Mutating a minibinder against a Hyphomicrobiales surface antigen domain

The binder covers a patch of β-strands on its target, a surface antigen domain-containing protein from Hyphomicrobiales, together with neighboring loops and a short helical stretch. Small hydrophobic side chains lie here among threonines, glutamines and exposed backbone groups.

Target sequence, possibly one domain of the protein: MEEMVDRSIVTNSIAPAKPATPAEAPDQTSDRNMVRNAVSAADLHAAAEQPTAWANTDTGATGVITAIKEVRAGDVICRQFQTSRQRFDGVALYNGEACTKGQGEWTLTRFNEGS

Starting binder, a helical miniprotein of 72 residues: SSYIEAIARFLLKVGPDMSEKRLEKVVELIFERMLPMLEEANPGGDPDEIRRRLRRRFREIYREVLKQLRQN

Predicted structure:
């Protein structure tokens, strides 16, 4: 049972560094897909006025995309973004990038916990 | 450090790169996402009291975050 308002969580800083190998934890894989979908669907004009929130009901995680910008390299379009990721055990900043070669399919090329 | 302090640290990291108006909107969205988590984690609690306590804590940390950002 979690009571974030009435209890101090002394630390969750012992969590291991972002796993590189083996495969990512299932919750992070699911959250990555949620964020990719939110980033790819974003209207960048609207996002300049209003930050976008996302929620993953499968994992319980939520977040707010605080920055997003589009860059273009030839026929590749990438959206570089920054989001919070809020879980029951903490809040962290994530930096990432999702890219497409056009035609609507986006691949998350980067999703790393920031400092 | 508490969960609320983790939110404050996050806001201090992202705040220098955005306007105060945008930061306020980010804070409100974080509040809106956190409230259902607390309600579900506190089934014996009064939802209105949980909301009021959380809102008070968010106002306090937002004031402190703004103060620190304006000093830099």
């Amino acid at each position: 049972m979690e009571e974030m308002v009435d209890r101090s969580i002394v630390t969750n800083s012992i969590a291991p560094a972002k796993p590189a190998t083996p495969a990512e934890a299932p919750d992070q894989t699911s959250d990555r897909n949620m964020v990719r979908n939110a980033v790819s669907a974003a209207d960048l004009h609207a996002a300049a006025e209003q930050p976008t929130a996302w929620a993953n009901t499968d994992t319980g995680a939520t977040g707010v995309i605080t920055a997003i910008k589009e860059v273009r390299a030839g026929d590749v379009i990438c959206r570089q973004f920054q989001t919070s990721r809020q879980r029951f055990d903490g809040v962290a900043l994530y930096n990432g990038e999702a890219c497409t070669k056009g035609q609507g399919e986006w691949t998350l090329t980067r999703f790393n916990e920031g400092s | 450090s508490s969960y609320i302090e983790a939110i404050a640290r996050f806001l201090l990291k992202v705040g220098p790169d955005m306007s105060e108006k945008r930061l306020e909107k980010v804070v409100e969205l974080i509040f809106e996402r956190m409230l259902p988590m607390l309600e579900e984690a506190n089934p014996g609690g009064d939802p209105d009291e949980i909301r009021r306590r959380l809102r008070r804590r968010f106002r306090e940390i937002y004031r402190e975050v703004l103060k620190q950002l304006r000093q830099n």

The binder's first helix lies over target Gln82 to Leu93, and its second runs from target Ala47 and Pro51 across Val64. All structures and outcomes here come from computation, with no affinity measured. Each variant is made from, and compared with, the current lead, which is initially the starting binder.

Variant 1. The mutation p.Ile30Leu alters a residue in the binder's second helix that rests on target Val64 and Gln86. It is predicted to stabilize the complex and becomes the current lead. Leucine keeps both contacts while the binder shifts, bringing its Ile7 onto target Val91 and its Val26 off Val64. Moving the side chain's branch away from the backbone may suit both the helix and the fit.

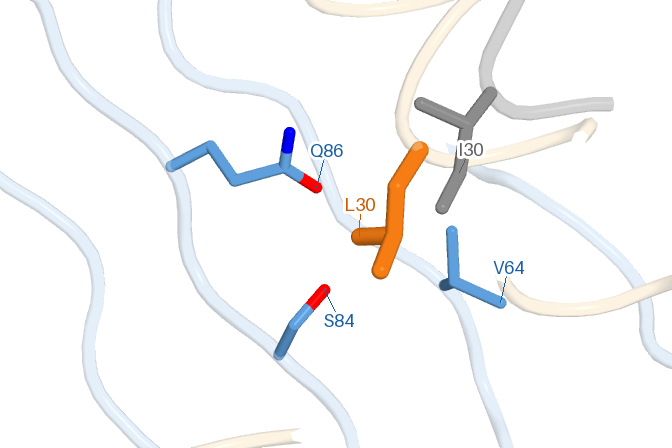
Close-up of p.Ile30Leu with Val64, Ser84 and Gln86, showing the old side chain in gray, the new one in orange and target residues in blue. Here and below, any dashes link polar atoms that lie close in one sampled model; a bond that most other predictions lack is treated as absent in the text.

Variant 2. Binder Tyr3, in the first helix, hydrogen-bonds to the backbone of target Arg87 and lies against Gly90 and Val91. Replacing it through p.Tyr3His is predicted to destabilize the complex greatly. Histidine adds backbone hydrogen bonds to target Phe88 and Gly90 but loses Val91. The extra bonds apparently cannot make up for tyrosine's larger, more hydrophobic ring.

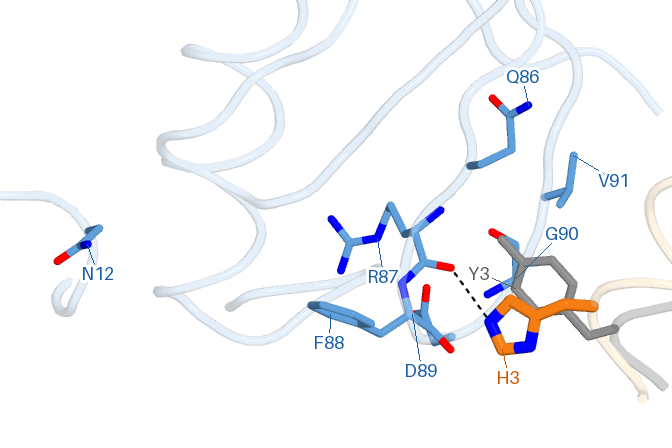
The p.Tyr3His site beside target Arg87, Phe88, Gly90 and Val91.

Variant 3. In p.Leu29Ile, the binder exchanges a second-helix leucine that touches target Pro51, Thr52 and Val64 for its isomer. The prediction is a less stable complex. Isoleucine retains Pro51 and Val64 but misses Thr52, and binder Val14 leaves target Gln82. As at position 30, branching next to the backbone seems to fit less well.

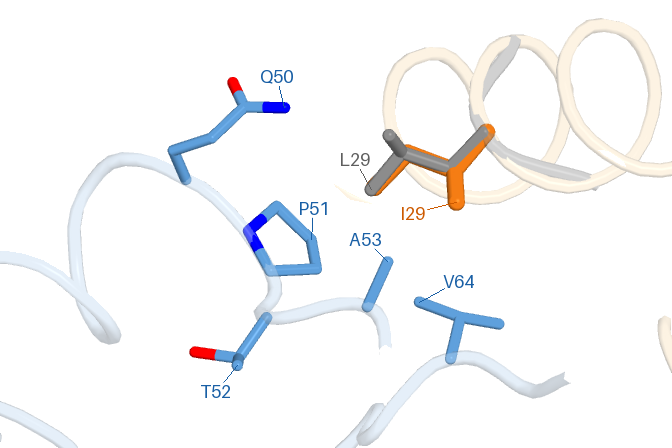
The p.Leu29Ile site with target Pro51, Thr52 and Val64.

Variant 4. Binder Phe10 reaches from the first helix to target Thr66, Thr83, Ser84 and Leu93, and p.Phe10Ala removes its ring. A large destabilization is predicted, with no reliable binding arrangement. A methyl group probably cannot fill the space across these strands.

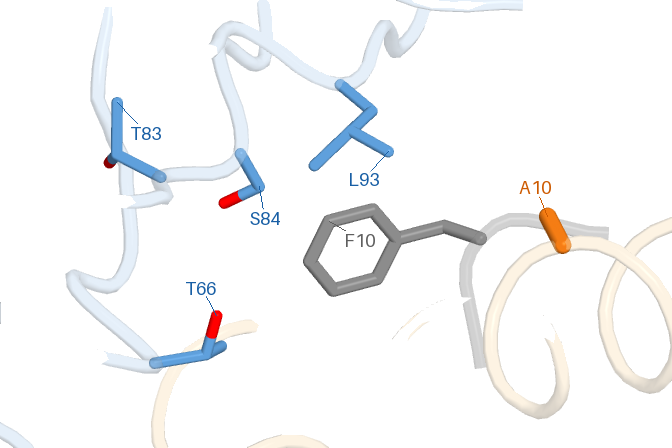
The p.Phe10Ala variant overlaid on the earlier pose, near target Thr66, Thr83, Ser84 and Leu93.

Variant 5. The mutation p.Val14Gln puts a longer, polar side chain where the binder's first helix meets target Gln82. It is predicted to destabilize the complex severely, and the binder's placement becomes uncertain. The site may need a compact hydrophobic group, since an amide is costly to bury without partners.

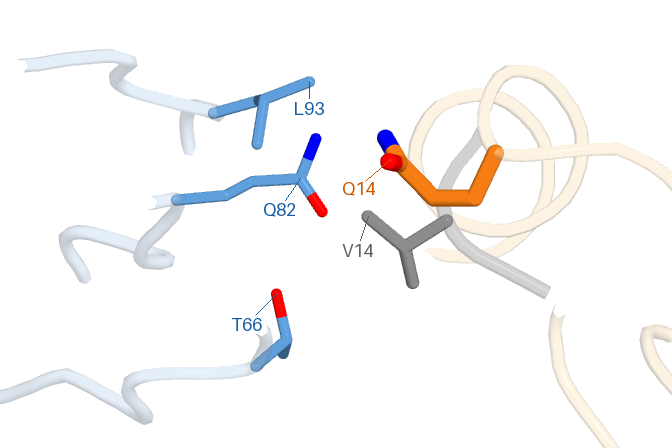
The p.Val14Gln variant overlaid on the earlier pose, near target Thr66, Gln82 and Leu93.

Variant 6. Binder Lys25 hydrogen-bonds to the backbone of target Glu49 and leans on Pro51. With p.Lys25Pro, the complex is predicted to be far less stable, and no dependable pose emerges. Proline cannot donate that bond and also tends to distort helices, so either effect could be responsible.

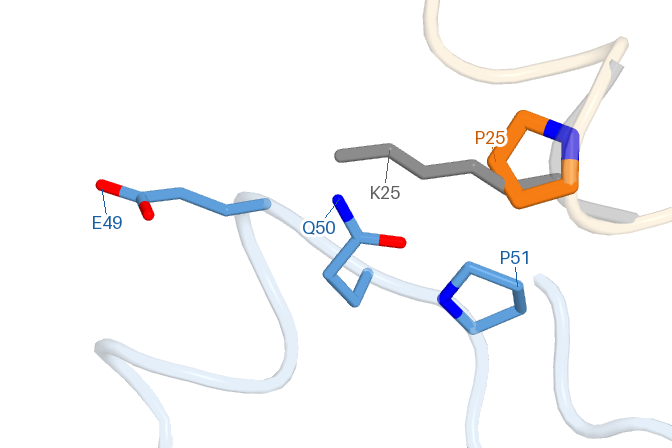
The p.Lys25Pro site beside target Glu49, Gln50 and Pro51.

Variant 7. Met18, in the loop between the binder's first two helices, only grazes target Thr66. Shortening it by p.Met18Ala is predicted to destabilize the complex strongly, leaving the docking unresolved. So light a contact hardly explains this; methionine may instead help hold the two helices in position.

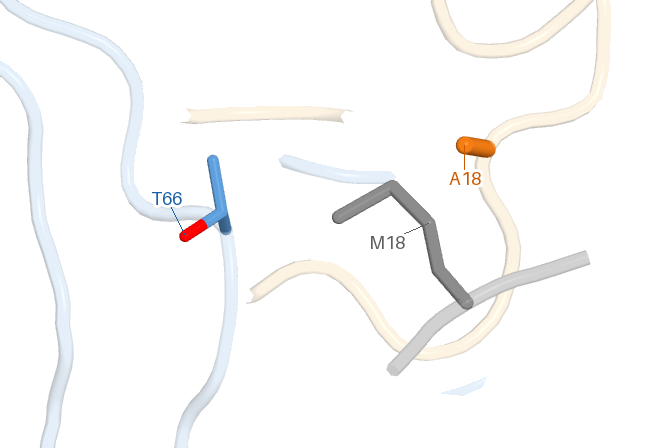
The p.Met18Ala variant overlaid on the earlier pose, near target Thr66.

Variant 8. Binder Arg22, in the second helix, hydrogen-bonds to the backbones of target Ala47, Ala48 and Thr66 and touches Pro51. The mutation p.Arg22Lys leaves predicted stability about the same and is not carried forward. Although the binder shifts, lysine preserves these interactions and also lies along Ala48 and Glu49. Either long, positive side chain seems able to serve the backbone carbonyls here.

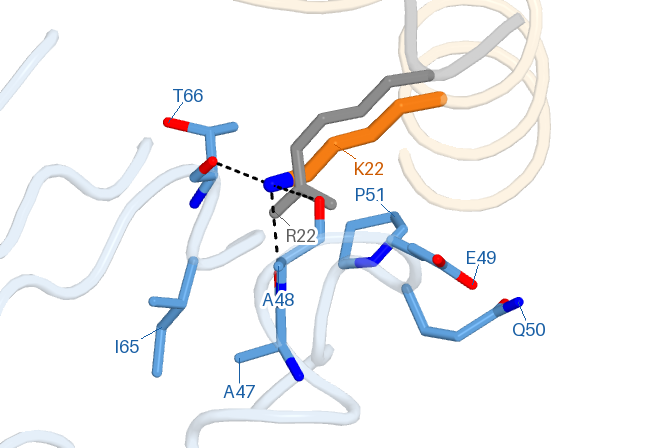
The p.Arg22Lys site with target Ala47, Ala48, Glu49, Pro51 and Thr66.

Variant 9. The mutation p.Arg57Met falls in the binder's third helix, at a residue with no lasting target contact. Little change in stability is predicted, and the current lead stays. In a shifted pose, methionine meets target Met4 and binder Met37 reaches target Phe88, while the contacts of binder Ile7 with Val91 and Phe10 with Thr83 disappear. These gains and losses may cancel.

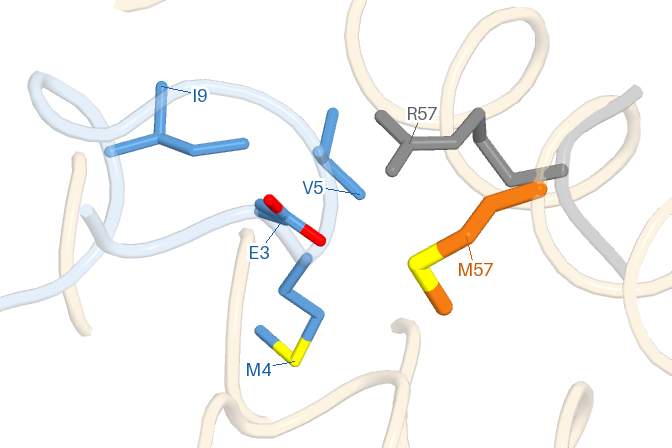
The p.Arg57Met site near target Glu3, Met4, Val5 and Ile9.

Variant 10. Ser1, at the binder's amino terminus, has no consistent hold on the target. The mutation p.Ser1Leu is predicted to destabilize the complex markedly. Leucine finds no stable partner either, and the loss of binder Phe10's contact with target Thr83 does not account for the result. One possibility is that serine helps cap the first helix.

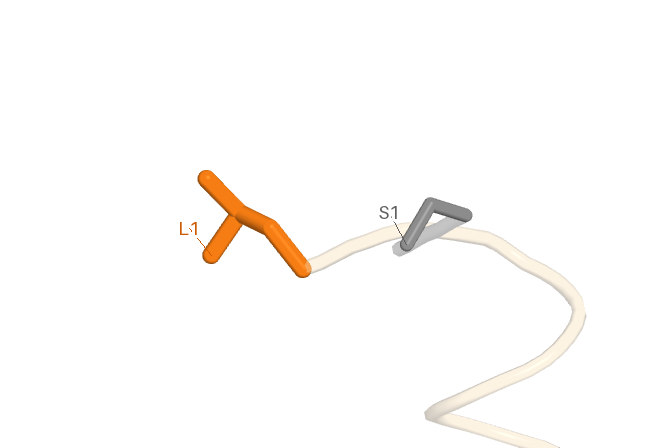
The p.Ser1Leu site, with the old binder overlaid on the new pose and no target residue near enough to draw.

Variant 11. Binder Met37, in the second helix, sits against target Arg87. Introducing p.Met37Arg is predicted to destabilize the complex. The new arginine contacts target Gly60 instead, perhaps because its positive charge is repelled by Arg87, which neutral methionine can lie alongside.

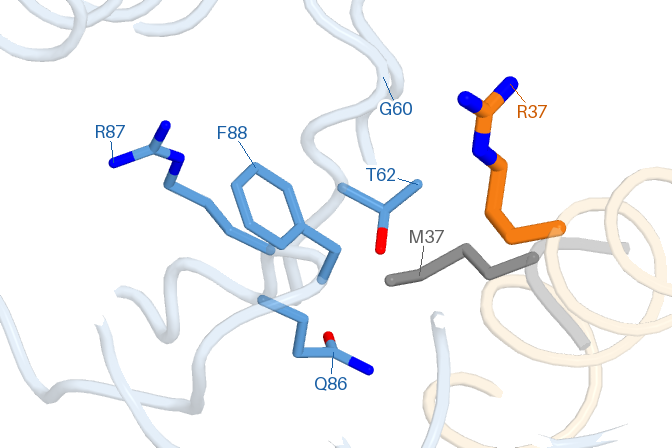
The p.Met37Arg site with target Gly60, Arg87 and Phe88.

Variant 12. The mutation p.Tyr3Arg revisits the binder tyrosine that bonds to target Arg87's backbone and covers Gly90 and Val91. The predicted destabilization is large, and no trustworthy pose is found. Like histidine, arginine offers hydrogen bonds without tyrosine's broad hydrophobic face, and its charge may also be unwelcome near Arg87.

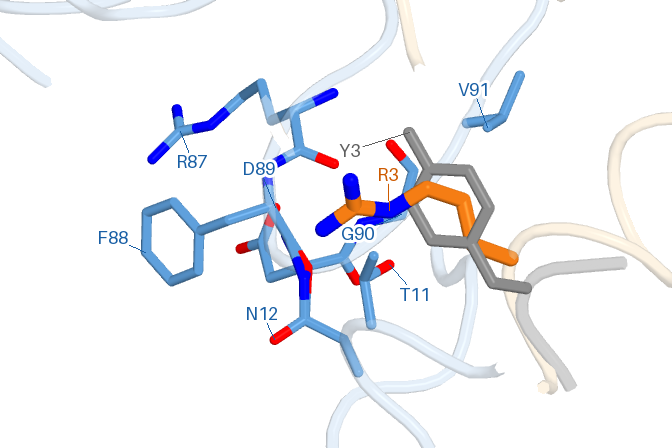
The p.Tyr3Arg variant overlaid on the earlier pose, near target Arg87, Gly90 and Val91.

Variant 13. Arg9 lies in the binder's first helix without persistently touching the target. After p.Arg9Val, the complex is predicted to be less stable. Valine is equally uninvolved, so the contacts offer no explanation, though its weaker preference for helices could matter.

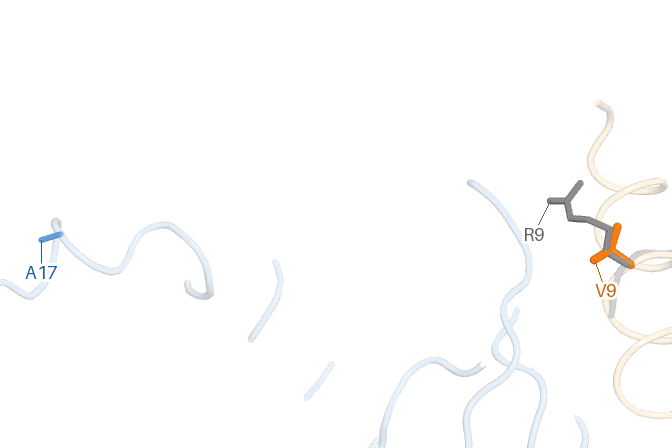
The p.Arg9Val site near target Ala17.

Variant 14. The mutation p.Arg53Ile changes a third-helix binder residue that is near target Val5 and Asp6 in the starting design but has no regular partner in the current lead. Predicted stability is essentially unchanged, so the mutation is left behind. Isoleucine also stays free of the target, although a shift brings binder Leu38 onto target Ile14. This position appears to contribute little.

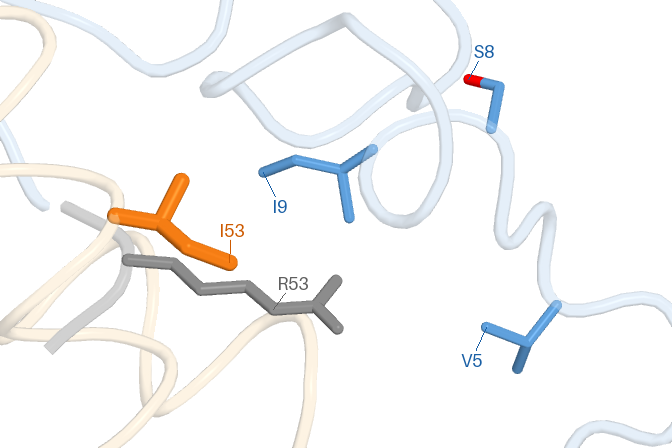
The p.Arg53Ile site near target Val5, Ser8 and Ile9.

Variant 15. Binder Ala6, in the first helix, just brushes target Val91, and p.Ala6Gly deletes its methyl group. This is predicted to stabilize the complex, making the variant the current lead. Glycine touches Val91 just as lightly, so the contacts do not reveal why. A little extra room may help the helix settle, despite glycine's usual cost to helical structure.

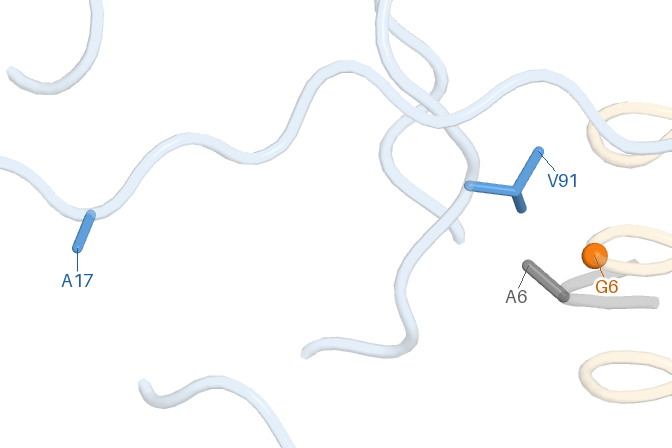
The p.Ala6Gly site near target Ala17 and Val91.

Variant 16. Binder Arg33 extends from the second helix over target Ala53 and Thr62. With p.Arg33Gln, the prediction is a more stable complex, and this variant takes over as the current lead. Glutamine hydrogen-bonds to the backbones of target Trp54 and Gly63 and to Gln86, while resting on Thr62 and Gly63. Its amide can both donate and accept hydrogen bonds, which probably suits these strands better than arginine's donor-only tip.

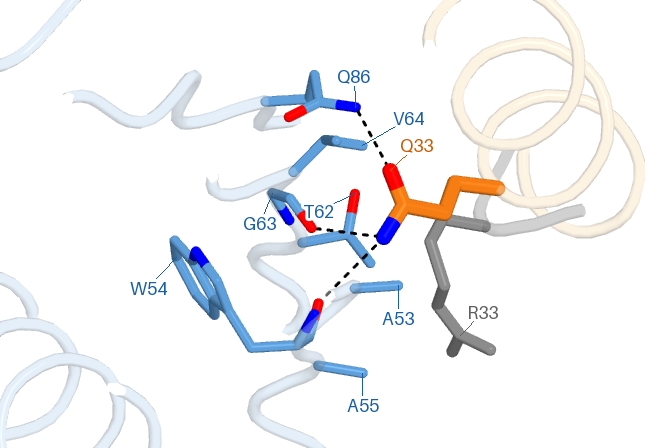
The p.Arg33Gln site with target Ala53, Trp54, Thr62, Gly63 and Gln86.

Variant 17. The mutation p.Arg22Lys returns on the updated lead, where binder Arg22 still bonds to the backbones of target Ala47, Ala48 and Thr66 and touches Pro51. It is predicted neither to stabilize nor to destabilize the complex appreciably, and arginine is retained. Lysine keeps the bonds to Ala47 and Thr66 but only packs against Ala48, while binder Lys25 switches its bond from target Glu49 to Gln50. This corner seems to accept several polar arrangements.

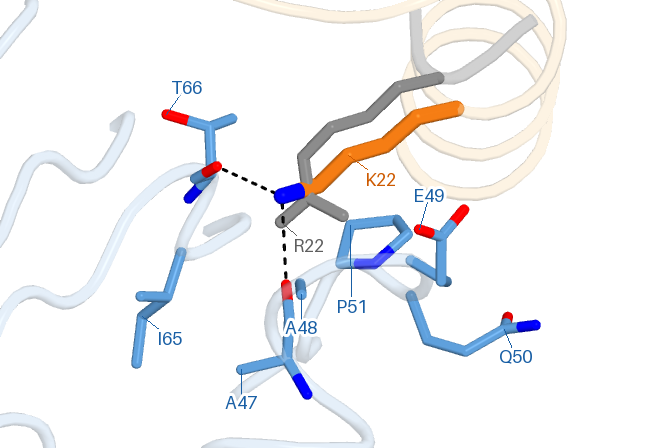
The p.Arg22Lys site beside target Ala47, Ala48, Glu49, Gln50 and Thr66.

The best design overall carries p.Ala6Gly/p.Ile30Leu/p.Arg33Gln. It has a confidently modelled interface and is predicted to form a far more stable complex than the starting binder.

Final sequence: SSYIEGIARFLLKVGPDMSEKRLEKVVELLFEQMLPMLEEANPGGDPDEIRRRLRRRFREIYREVLKQLRQN

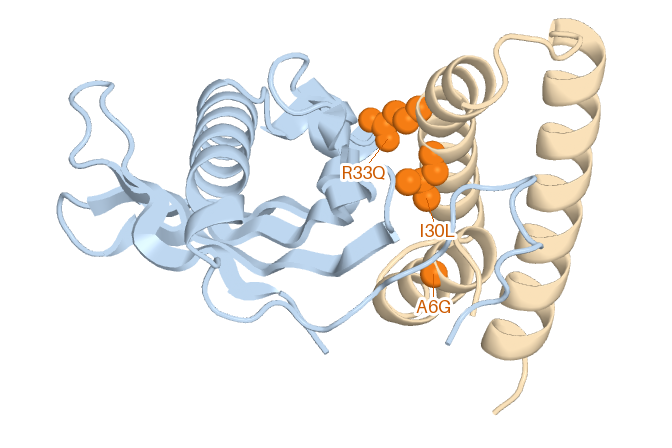
The whole final complex, with the target in pale blue, the binder in pale orange and side chains that differ from the start as orange spheres.

For this target, the predictions favor hydrophobic packing on the strands, bordered by hydrogen bonds to exposed backbone. The binder's first helix does best with tyrosine at position 3 over target Gly90 and Val91, a large ring at 10 over Thr66, Ser84 and Leu93, compact valine at 14 against Gln82, and glycine at 6. In the second helix, leucine is favored over isoleucine at 29 and 30, on target Val64. Position 22 accepts arginine or lysine, Lys25 supplies another backbone bond, and glutamine at 33 links target Trp54, Gly63 and Gln86.

The predictions argue against histidine or arginine at binder position 3, alanine at 10, glutamine at 14, proline at 25 and arginine at 37, near target Arg87. They also favor keeping Ser1, Arg9 and Met18 despite their scant target contact, whereas the changes tried at 53 and 57 make little difference.